# Shaping a minibinder against a Sphingomonas I78 family peptidase inhibitor

The target was an I78 family peptidase inhibitor from Sphingomonas sp., or possibly one domain of it.

Target sequence: MALLLTIPLAACATARPAIPVRGETAGRACVIGAVDSYIGSPASAALGTELLAKSNAAVLRWVPVGTMITQDFRADRLTVRLGPDNRVMELRCG

Starting binder sequence: GLEELRKEVLEQIKELIRIVEEKKKKGEEIDKNKVIQHALQFQNIVNENGLPELQKYVDRLFELAA

Co-folded model of the target and the binder:
Amino acid sequence: MALLLTIPLAACATARPAIPVRGETAGRACVIGAVDSYIGSPASAALGTELLAKSNAAVLRWVPVGTMITQDFRADRLTVRLGPDNRVMELRCG
Amino acid sequence: GLEELRKEVLEQIKELIRIVEEKKKKGEEIDKNKVIQHALQFQNIVNENGLPELQKYVDRLFELAA
Repeated sequence: MALLLTIPLAACATARPAIPVRGETAGRACVIGAVDSYIGSPASAALGTELLAKSNAAVLRWVPVGTMITQDFRADRLTVRLGPDNRVMELRCG
Repeated sequence: GLEELRKEVLEQIKELIRIVEEKKKKGEEIDKNKVIQHALQFQNIVNENGLPELQKYVDRLFELAA
């Protein structure tokens, strides 16, 4: 149990100085128009693959309840906010 | 750096896998939503840092929570 709690804290410290060089993937600008119908869908690895394919994004970021995220912007990233039941509540490019 | 991040994340994923596997072997209850939440956060780290060698361990967590 205690080891599970440390993982969210490490994710919350993603602003630490060893962040890899940020390069946006050319040709993979995220679009929302084909993915808004997935609101309410349960989060899964398969859903993530489908969301990336439909949004053209190169990177997907899940945001479960209570998770902090970085304030950076990436045009090639789809950010997926989840409710307490791990269902999609909001989809946003950035 | 990235190598230290990779090692730390791998250790955490393996530890979670071991804990969940042990509970399932003993017939103990698993909070599947919590395991999924952790797997999703590990997936974020793999995606954002380009650590595809860790993907099989993240997949294992999803399998255990299925």

All structures and changes in binding described here were predicted by computer, and none was measured at the bench.

## 1. Ile19 to Val, Ile36 to Leu, Leu40 to Lys

The first step changed binder Ile19 to Val, Ile36 to Leu and Leu40 to Lys, and it came out behind the starting design in the prediction. Leu40, on helix 2, had rested against target Ala43 and Trp62. Nearby Ile36 had only grazed target Asn86, and Ile19, on helix 1, had made no lasting contact.

The variant could not be placed reliably on the target. A charged lysine on a nonpolar patch was a plausible cause, although the three substitutions were not separated. The starting design remained the parent, the best design so far and the basis for the next step.

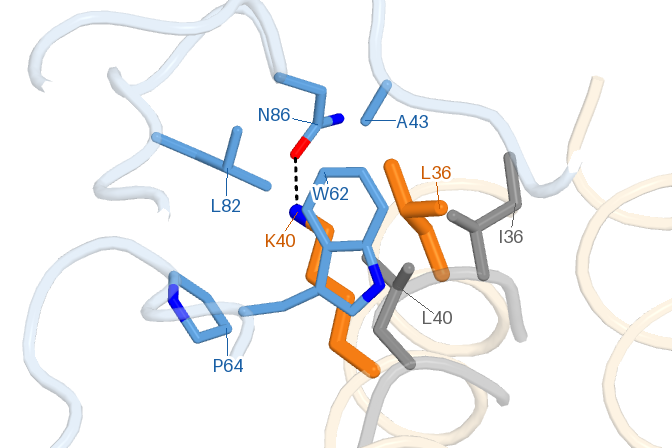
Binder Leu40 to Lys and Ile36 to Leu near target Ala43, Trp62 and Asn86, with old side chains in gray, new ones in orange and target residues in blue. In every panel, a dashed line is a polar contact in that particular model; only those that persist from model to model count as bonds in the text.

## 2. Ile36 to Ser

Changing binder Ile36 to Ser was predicted to diminish binding, and the parent was kept. The isoleucine had merely brushed target Asn86, yet with serine no dependable binding arrangement emerged. So slight a contact did not explain the loss. The larger, nonpolar side chain may have helped hold the binder's own helices together.

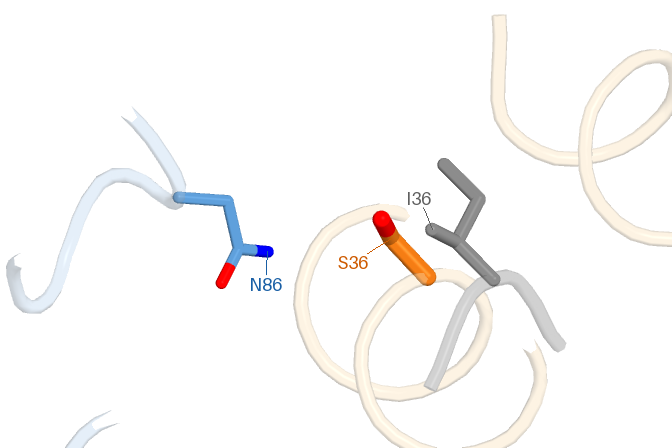
Binder Ile36 to Ser beside target Asn86.

## 3. Glu15 to Tyr

Binder Glu15 to Tyr, on helix 1, came out about level with the parent in the prediction. The binder shifted on the target, but neither the acid nor the aromatic ring found a steady partner there. The substitution was not carried forward.

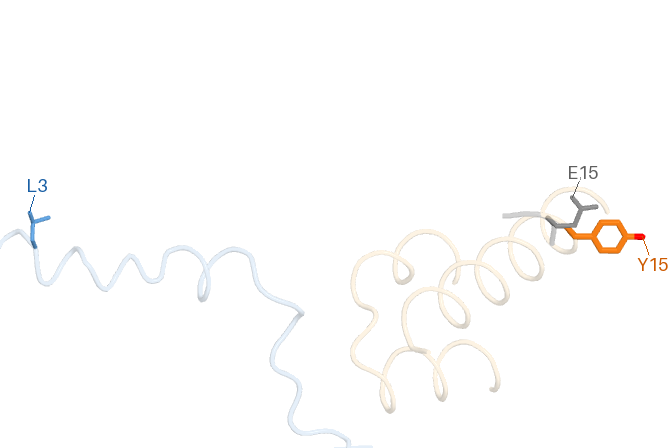
Binder Glu15 to Tyr, shown with target Leu3.

## 4. Leu16 to Ile

Predicted binding was essentially unchanged when binder Leu16 became Ile. These side chains have the same size and differ in their branching, and neither engaged the target consistently from this spot on helix 1. The parent kept its leucine.

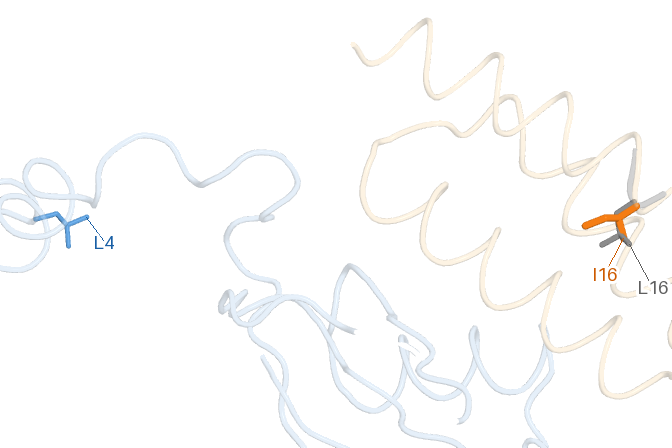
Binder Leu16 to Ile, shown with target Leu4.

## 5. Asn33 to Ser

On helix 2, binder Asn33 to Ser roughly tied with the parent in the prediction. Asn33 had made a backbone hydrogen bond to target Asn86, which serine preserved while adding another hydrogen bond to the same residue. Polar groups give up bonds to water when they pair, which may be why the addition brought no clear benefit. It was not adopted.

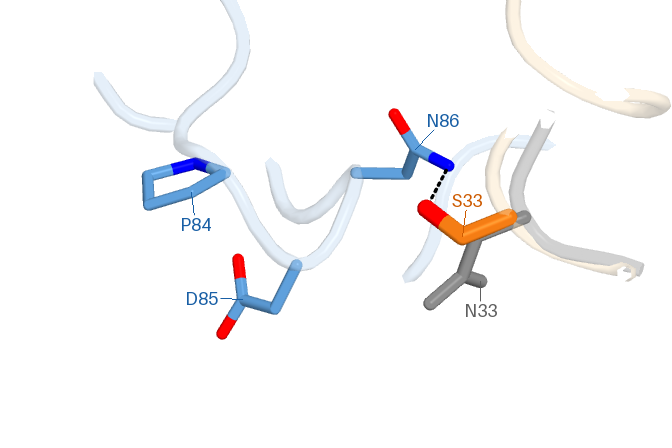
Binder Asn33 to Ser near target Pro84, Asp85 and Asn86.

## 6. Asn47 to Phe

Binder Asn47 to Phe came out neither ahead nor behind in the prediction. The asparagine, late in helix 2, had hydrogen-bonded to the backbone of target Leu60. In a shifted pose, the phenylalanine ring lay against target Leu52, Val59 and Leu60. Nonpolar packing apparently made up for the lost bond without surpassing it, and the parent stood.

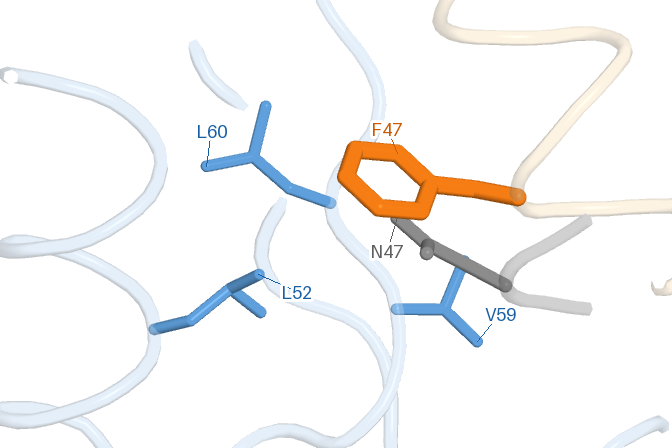
Binder Asn47 to Phe beside target Leu52, Val59 and Leu60.

## 7. Ile36 to Asn, His38 to Val, Asn44 to Trp

Together, binder Ile36 to Asn, His38 to Val and Asn44 to Trp were predicted to diminish binding. Of these helix 2 residues, Asn44 had been the most engaged, lying against target Arg61 and Trp62 and hydrogen-bonding to the Trp62 backbone. Ile36 had skimmed target Asn86, and His38 had lacked a steady partner.

The variant yielded no trustworthy pose and was dropped. Tryptophan may have been too bulky for the asparagine's site, but a polar residue at position 36 had already been harmful alone in step 2, so the blame could not be assigned.

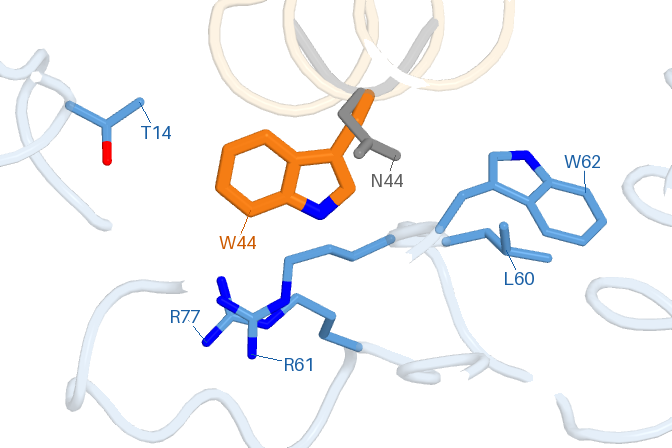
Binder Asn44 to Trp, with the variant laid onto the parent's pose, near target Leu60, Arg61 and Trp62.

## 8. Asn33 to Gln, Gln37 to Met, Phe42 to Tyr

Changing binder Asn33 to Gln, Gln37 to Met and Phe42 to Tyr, all on helix 2, left predicted binding about where it had been. The pose shifted, and Gln33 kept the backbone hydrogen bond to target Asn86 while adding another. Position 37 exchanged its own bond to Asn86 for methionine packing against target Pro64. Neither ring at position 42 held a target contact. Gains and losses may have cancelled, and the set was not kept.

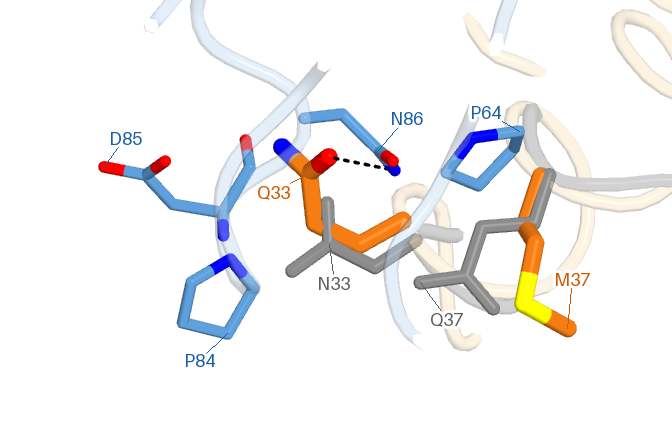
Binder Asn33 to Gln and Gln37 to Met near target Pro64, Pro84, Asp85 and Asn86.

## 9. Leu5 to Glu, Asn47 to Trp, Glu48 to Gln

The combination of binder Leu5 to Glu, Asn47 to Trp and Glu48 to Gln finished on a par with the parent in the prediction. Like phenylalanine before it, Trp47 replaced the hydrogen bond to the target backbone with packing against Leu52, Val59 and Leu60. Removing the charge at position 48 broke a salt bridge to target Arg77, leaving only glancing contact with Arg74 and Arg77. Position 5, on helix 1, had no steady partner in either form.

The tie suggested that the salt bridge was dispensable or that its loss was offset. The parent was unchanged.

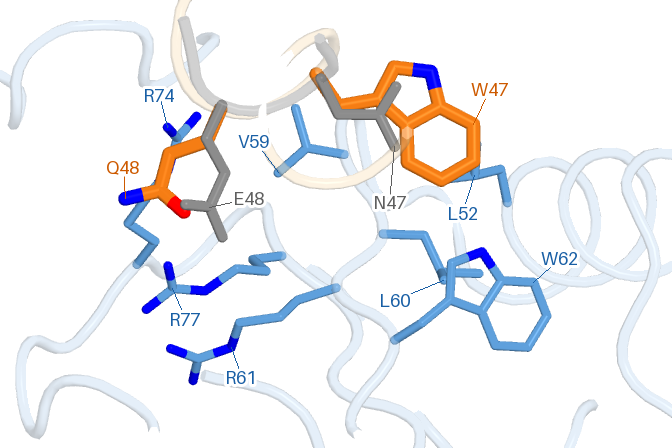
Binder Asn47 to Trp and Glu48 to Gln near target Leu52, Val59, Leu60, Arg74 and Arg77.

## 10. Asn49 to Tyr

Binder Asn49 to Tyr was predicted to boost binding. The asparagine, at the end of helix 2, had made no lasting contact, whereas tyrosine settled against a target loop at Ile19, Pro20 and Val21. A broad aromatic ring is well suited to such a run of nonpolar residues.

The pose shifted as well. Binder Leu5 now met target Ile19, while binder Glu48 lay against target Val21 and formed a backbone-to-backbone hydrogen bond with target Arg22. One side chain thus appeared to recruit a whole loop into the interface. This variant became the parent.

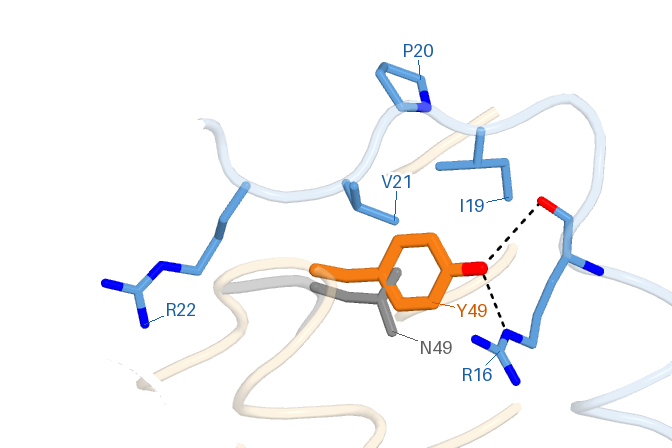
Binder Asn49 to Tyr with target Arg16, Ile19, Pro20, Val21 and Arg22.

## 11. Ile19 to Met, Gln41 to Phe, Gly50 to Leu

With binder Ile19 to Met, Gln41 to Phe and Gly50 to Leu, the design fell behind the new parent in the prediction. Methionine touched target Leu4, as isoleucine had. On helix 2, Gln41 had grazed target Leu9, Pro64 and Thr67, whereas Phe41 pressed against Leu9 and Cys12. In the following loop, Leu50 leaned on target Arg22, which glycine had scarcely reached.

The added packing did not explain the decline. One possibility was that the loop needed glycine's backbone freedom. All three substitutions were discarded.

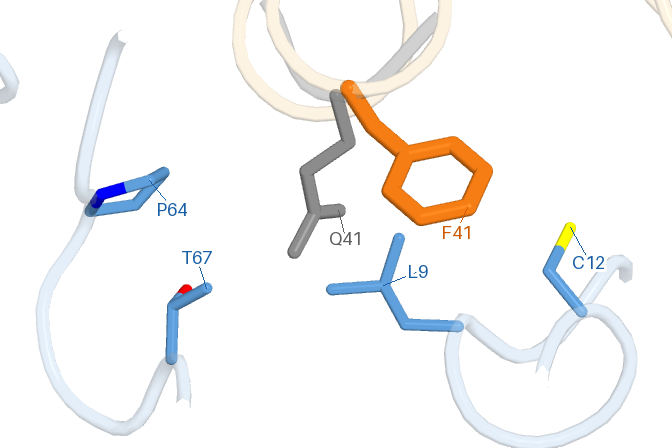
Binder Gln41 to Phe near target Leu9, Cys12, Pro64 and Thr67.

## 12. Gln12 to Leu, Gln43 to His, Phe62 to Ile

Binder Gln12 to Leu, Gln43 to His and Phe62 to Ile, one on each helix, were jointly predicted to diminish binding. Position 12 moved from target Pro8 to Ile7. His43 stayed against target Trp62 and gained a hydrogen bond to the Leu60 backbone, while binder Asn47 lost its own bond to that backbone. The smaller Ile62 retained target Ser44 but gave up Ala45, which binder Asp59 now touched. Binder Leu40 also parted from target Ala43.

Contacts were mostly reshuffled, with no single cause evident, and the parent was retained.

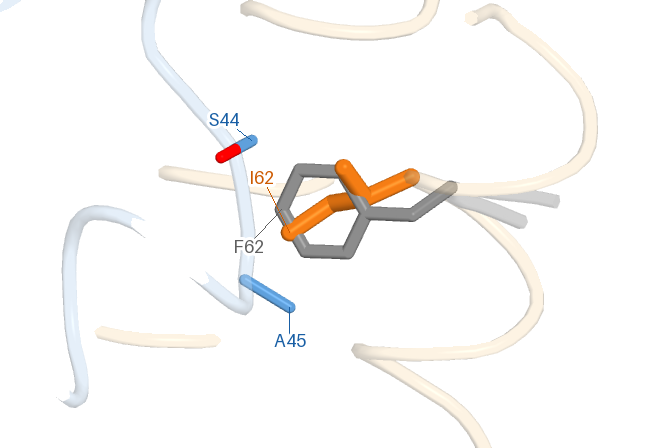
Binder Phe62 to Ile beside target Ser44 and Ala45.

## 13. Gln37 to Phe

Changing binder Gln37 to Phe put the design ahead in the prediction. In the parent's pose, this helix 2 glutamine had only brushed target Pro64, Pro84 and Asn86. Phenylalanine sat against Pro64 as the pose adjusted.

Aromatic faces pair well with proline rings, which may account for the gain. Methionine had reached the same proline without benefit in step 8, though in another parent and alongside other substitutions. Phe37 joined Tyr49 in the new parent.

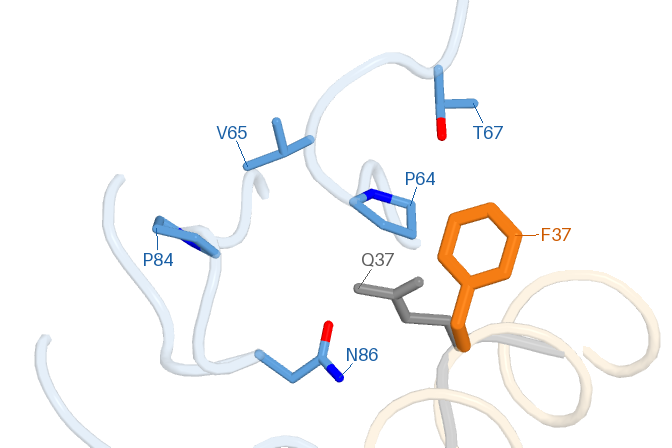
Binder Gln37 to Phe near target Pro64, Thr67, Pro84 and Asn86.

## 14. Asn47 to Ser

Binder Asn47 to Ser came out behind in the prediction. The hydrogen bond to the backbone of target Leu60 disappeared, and serine made only faint contact with target Arg22, Val59 and Leu60. In this pose it was probably too short to keep the bond, and it offered none of the compensating packing seen with phenylalanine or tryptophan. The parent stayed as it was.

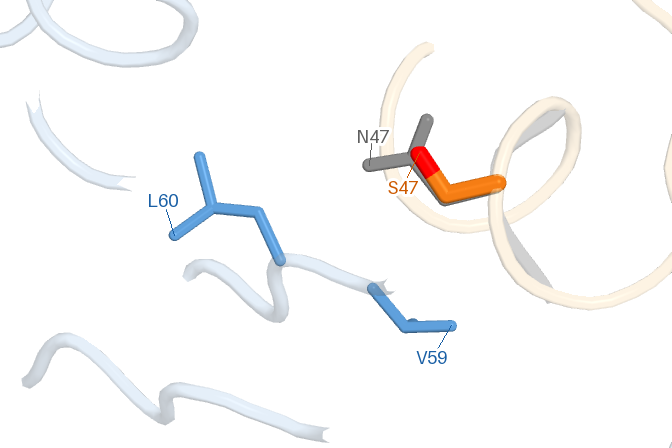
Binder Asn47 to Ser beside target Val59 and Leu60.

## 15. Gln12 to Arg, Gln41 to Asn, Tyr49 to Asn

Combining binder Gln12 to Arg, Gln41 to Asn and Tyr49 to Asn was predicted to diminish binding sharply. Position 12 had no steady contact before or after, and position 41 remained marginal near target Pro64 and Thr67. Position 49, however, lost its hold on target Ile19, Pro20 and Val21. The contacts of binder Leu5 and Glu48 with that loop vanished too, although binder Leu40 picked up target Pro64.

These losses mirrored the gains from tyrosine alone in step 10, making its removal the likeliest main cause. The variant was rejected.

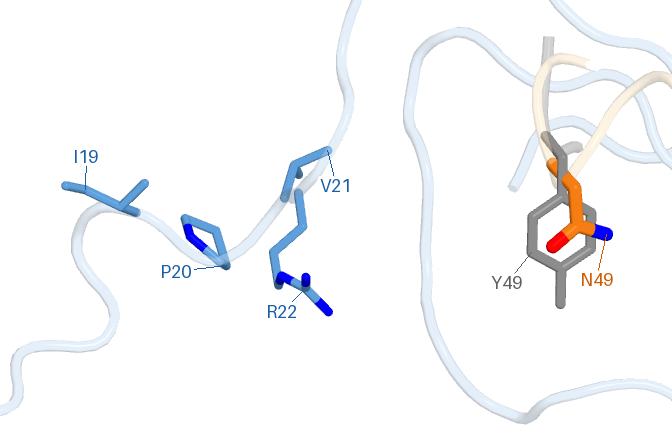
Binder Tyr49 to Asn with target Ile19, Pro20, Val21 and Arg22.

## 16. Gln43 to Phe

The prediction placed binder Gln43 to Phe behind the parent. This helix 2 glutamine had rested on target Trp62, and the ring reached both Trp62 and Leu60. As the pose shifted, binder Leu40 left target Ala43 for Pro64 and Leu82, and binder Asn47 gained a backbone hydrogen bond to target Arg22. Binder Asn33, meanwhile, lost its backbone bond to target Asn86.

Fitting the ring among these neighbours may have cost more elsewhere on the helix than it gained locally. The parent was kept.

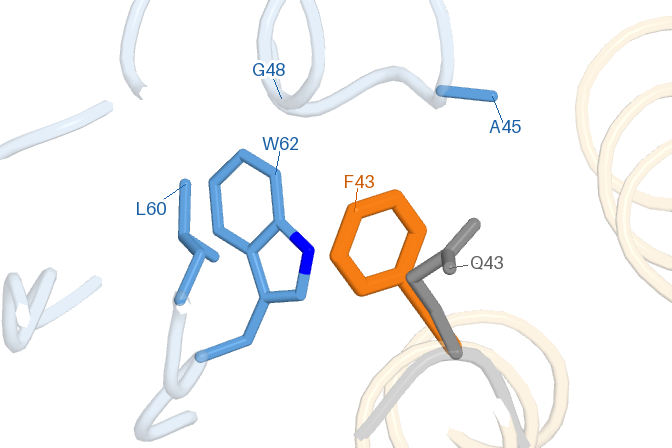
Binder Gln43 to Phe near target Ala45, Gly48, Leu60 and Trp62.

## 17. Asn33 to Gln, Gln43 to Phe, Asn47 to Ser

Made together, binder Asn33 to Gln, Gln43 to Phe and Asn47 to Ser were predicted to boost binding. In a shifted pose, Phe43 extended beyond target Trp62 to Ala45, Gly48 and Leu60. Ser47 preserved the hydrogen bond to the target Leu60 backbone and added a backbone bond to target Arg22. Gln33 hydrogen-bonded to target Asn86 in place of the earlier backbone bond. Elsewhere, binder His38 met target Leu9, binder Asp59 met target Ala45, and binder Leu40 traded target Ala43 for Leu82.

Phe43 and Ser47 had each fallen behind alone, so the benefit belonged to the combination. Perhaps the small serine let the ring settle more fully while the longer glutamine kept Asn86 within reach. All three were carried forward.

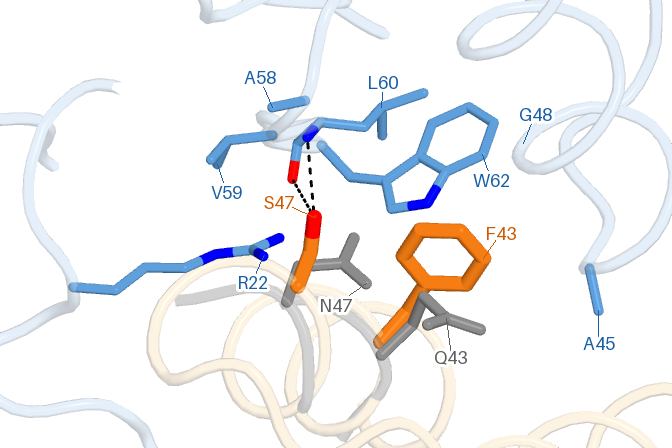
Binder Gln43 to Phe and Asn47 to Ser near target Arg22, Ala45, Gly48, Leu60 and Trp62.

## The final design

The design from step 17 was the best overall and came out far ahead of the start in the prediction. It carried Asn33 to Gln, Gln37 to Phe, Gln43 to Phe, Asn47 to Ser and Asn49 to Tyr, all on helix 2, and its interface was modelled with confidence.

Final binder sequence: GLEELRKEVLEQIKELIRIVEEKKKKGEEIDKQKVIFHALQFFNIVSEYGLPELQKYVDRLFELAA

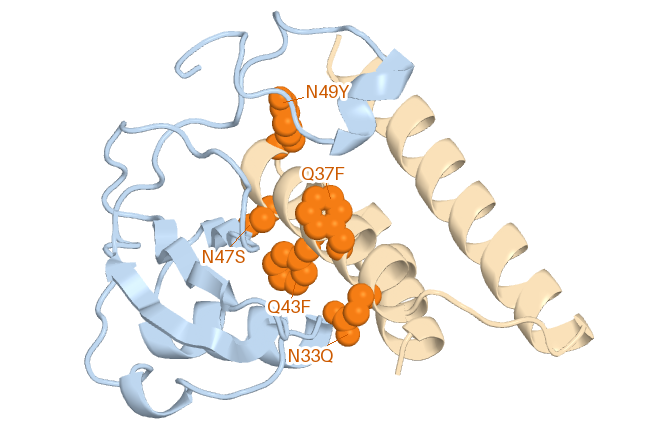
The whole final complex, with the target in pale blue, the binder in pale orange and side chains that differ from the start as orange spheres.

## What this target wants from a binder

The predictions favored a central binding helix that presented aromatic rings to nonpolar patches on the target. The clearest cases were binder Tyr49 on the target's Ile19, Pro20 and Val21 loop, and binder Phe37 on target Pro64. Between them, binder Leu40 and Phe43 covered the surface around target Trp62. The flanking helices lent support, with binder Leu5 against target Ile19 and binder Asp59 and Phe62 against target Ala45.

Among these rings, the favored design placed polar side chains of suitable length. Binder Asn44 and Ser47 bonded to the target backbone at Trp62 and Leu60, respectively, and binder Gln33 reached target Asn86. Phe43 and Ser47 were favored only as a set with Gln33, while large rings at position 47 merely broke even.

The predictions argued against giving up binder Tyr49, putting a polar residue in place of Ile36, or introducing Phe43 or Ser47 alone. Less certainly, since each came with other substitutions, they also argued against a charge at binder position 40 and a bulky residue at position 44 or 50.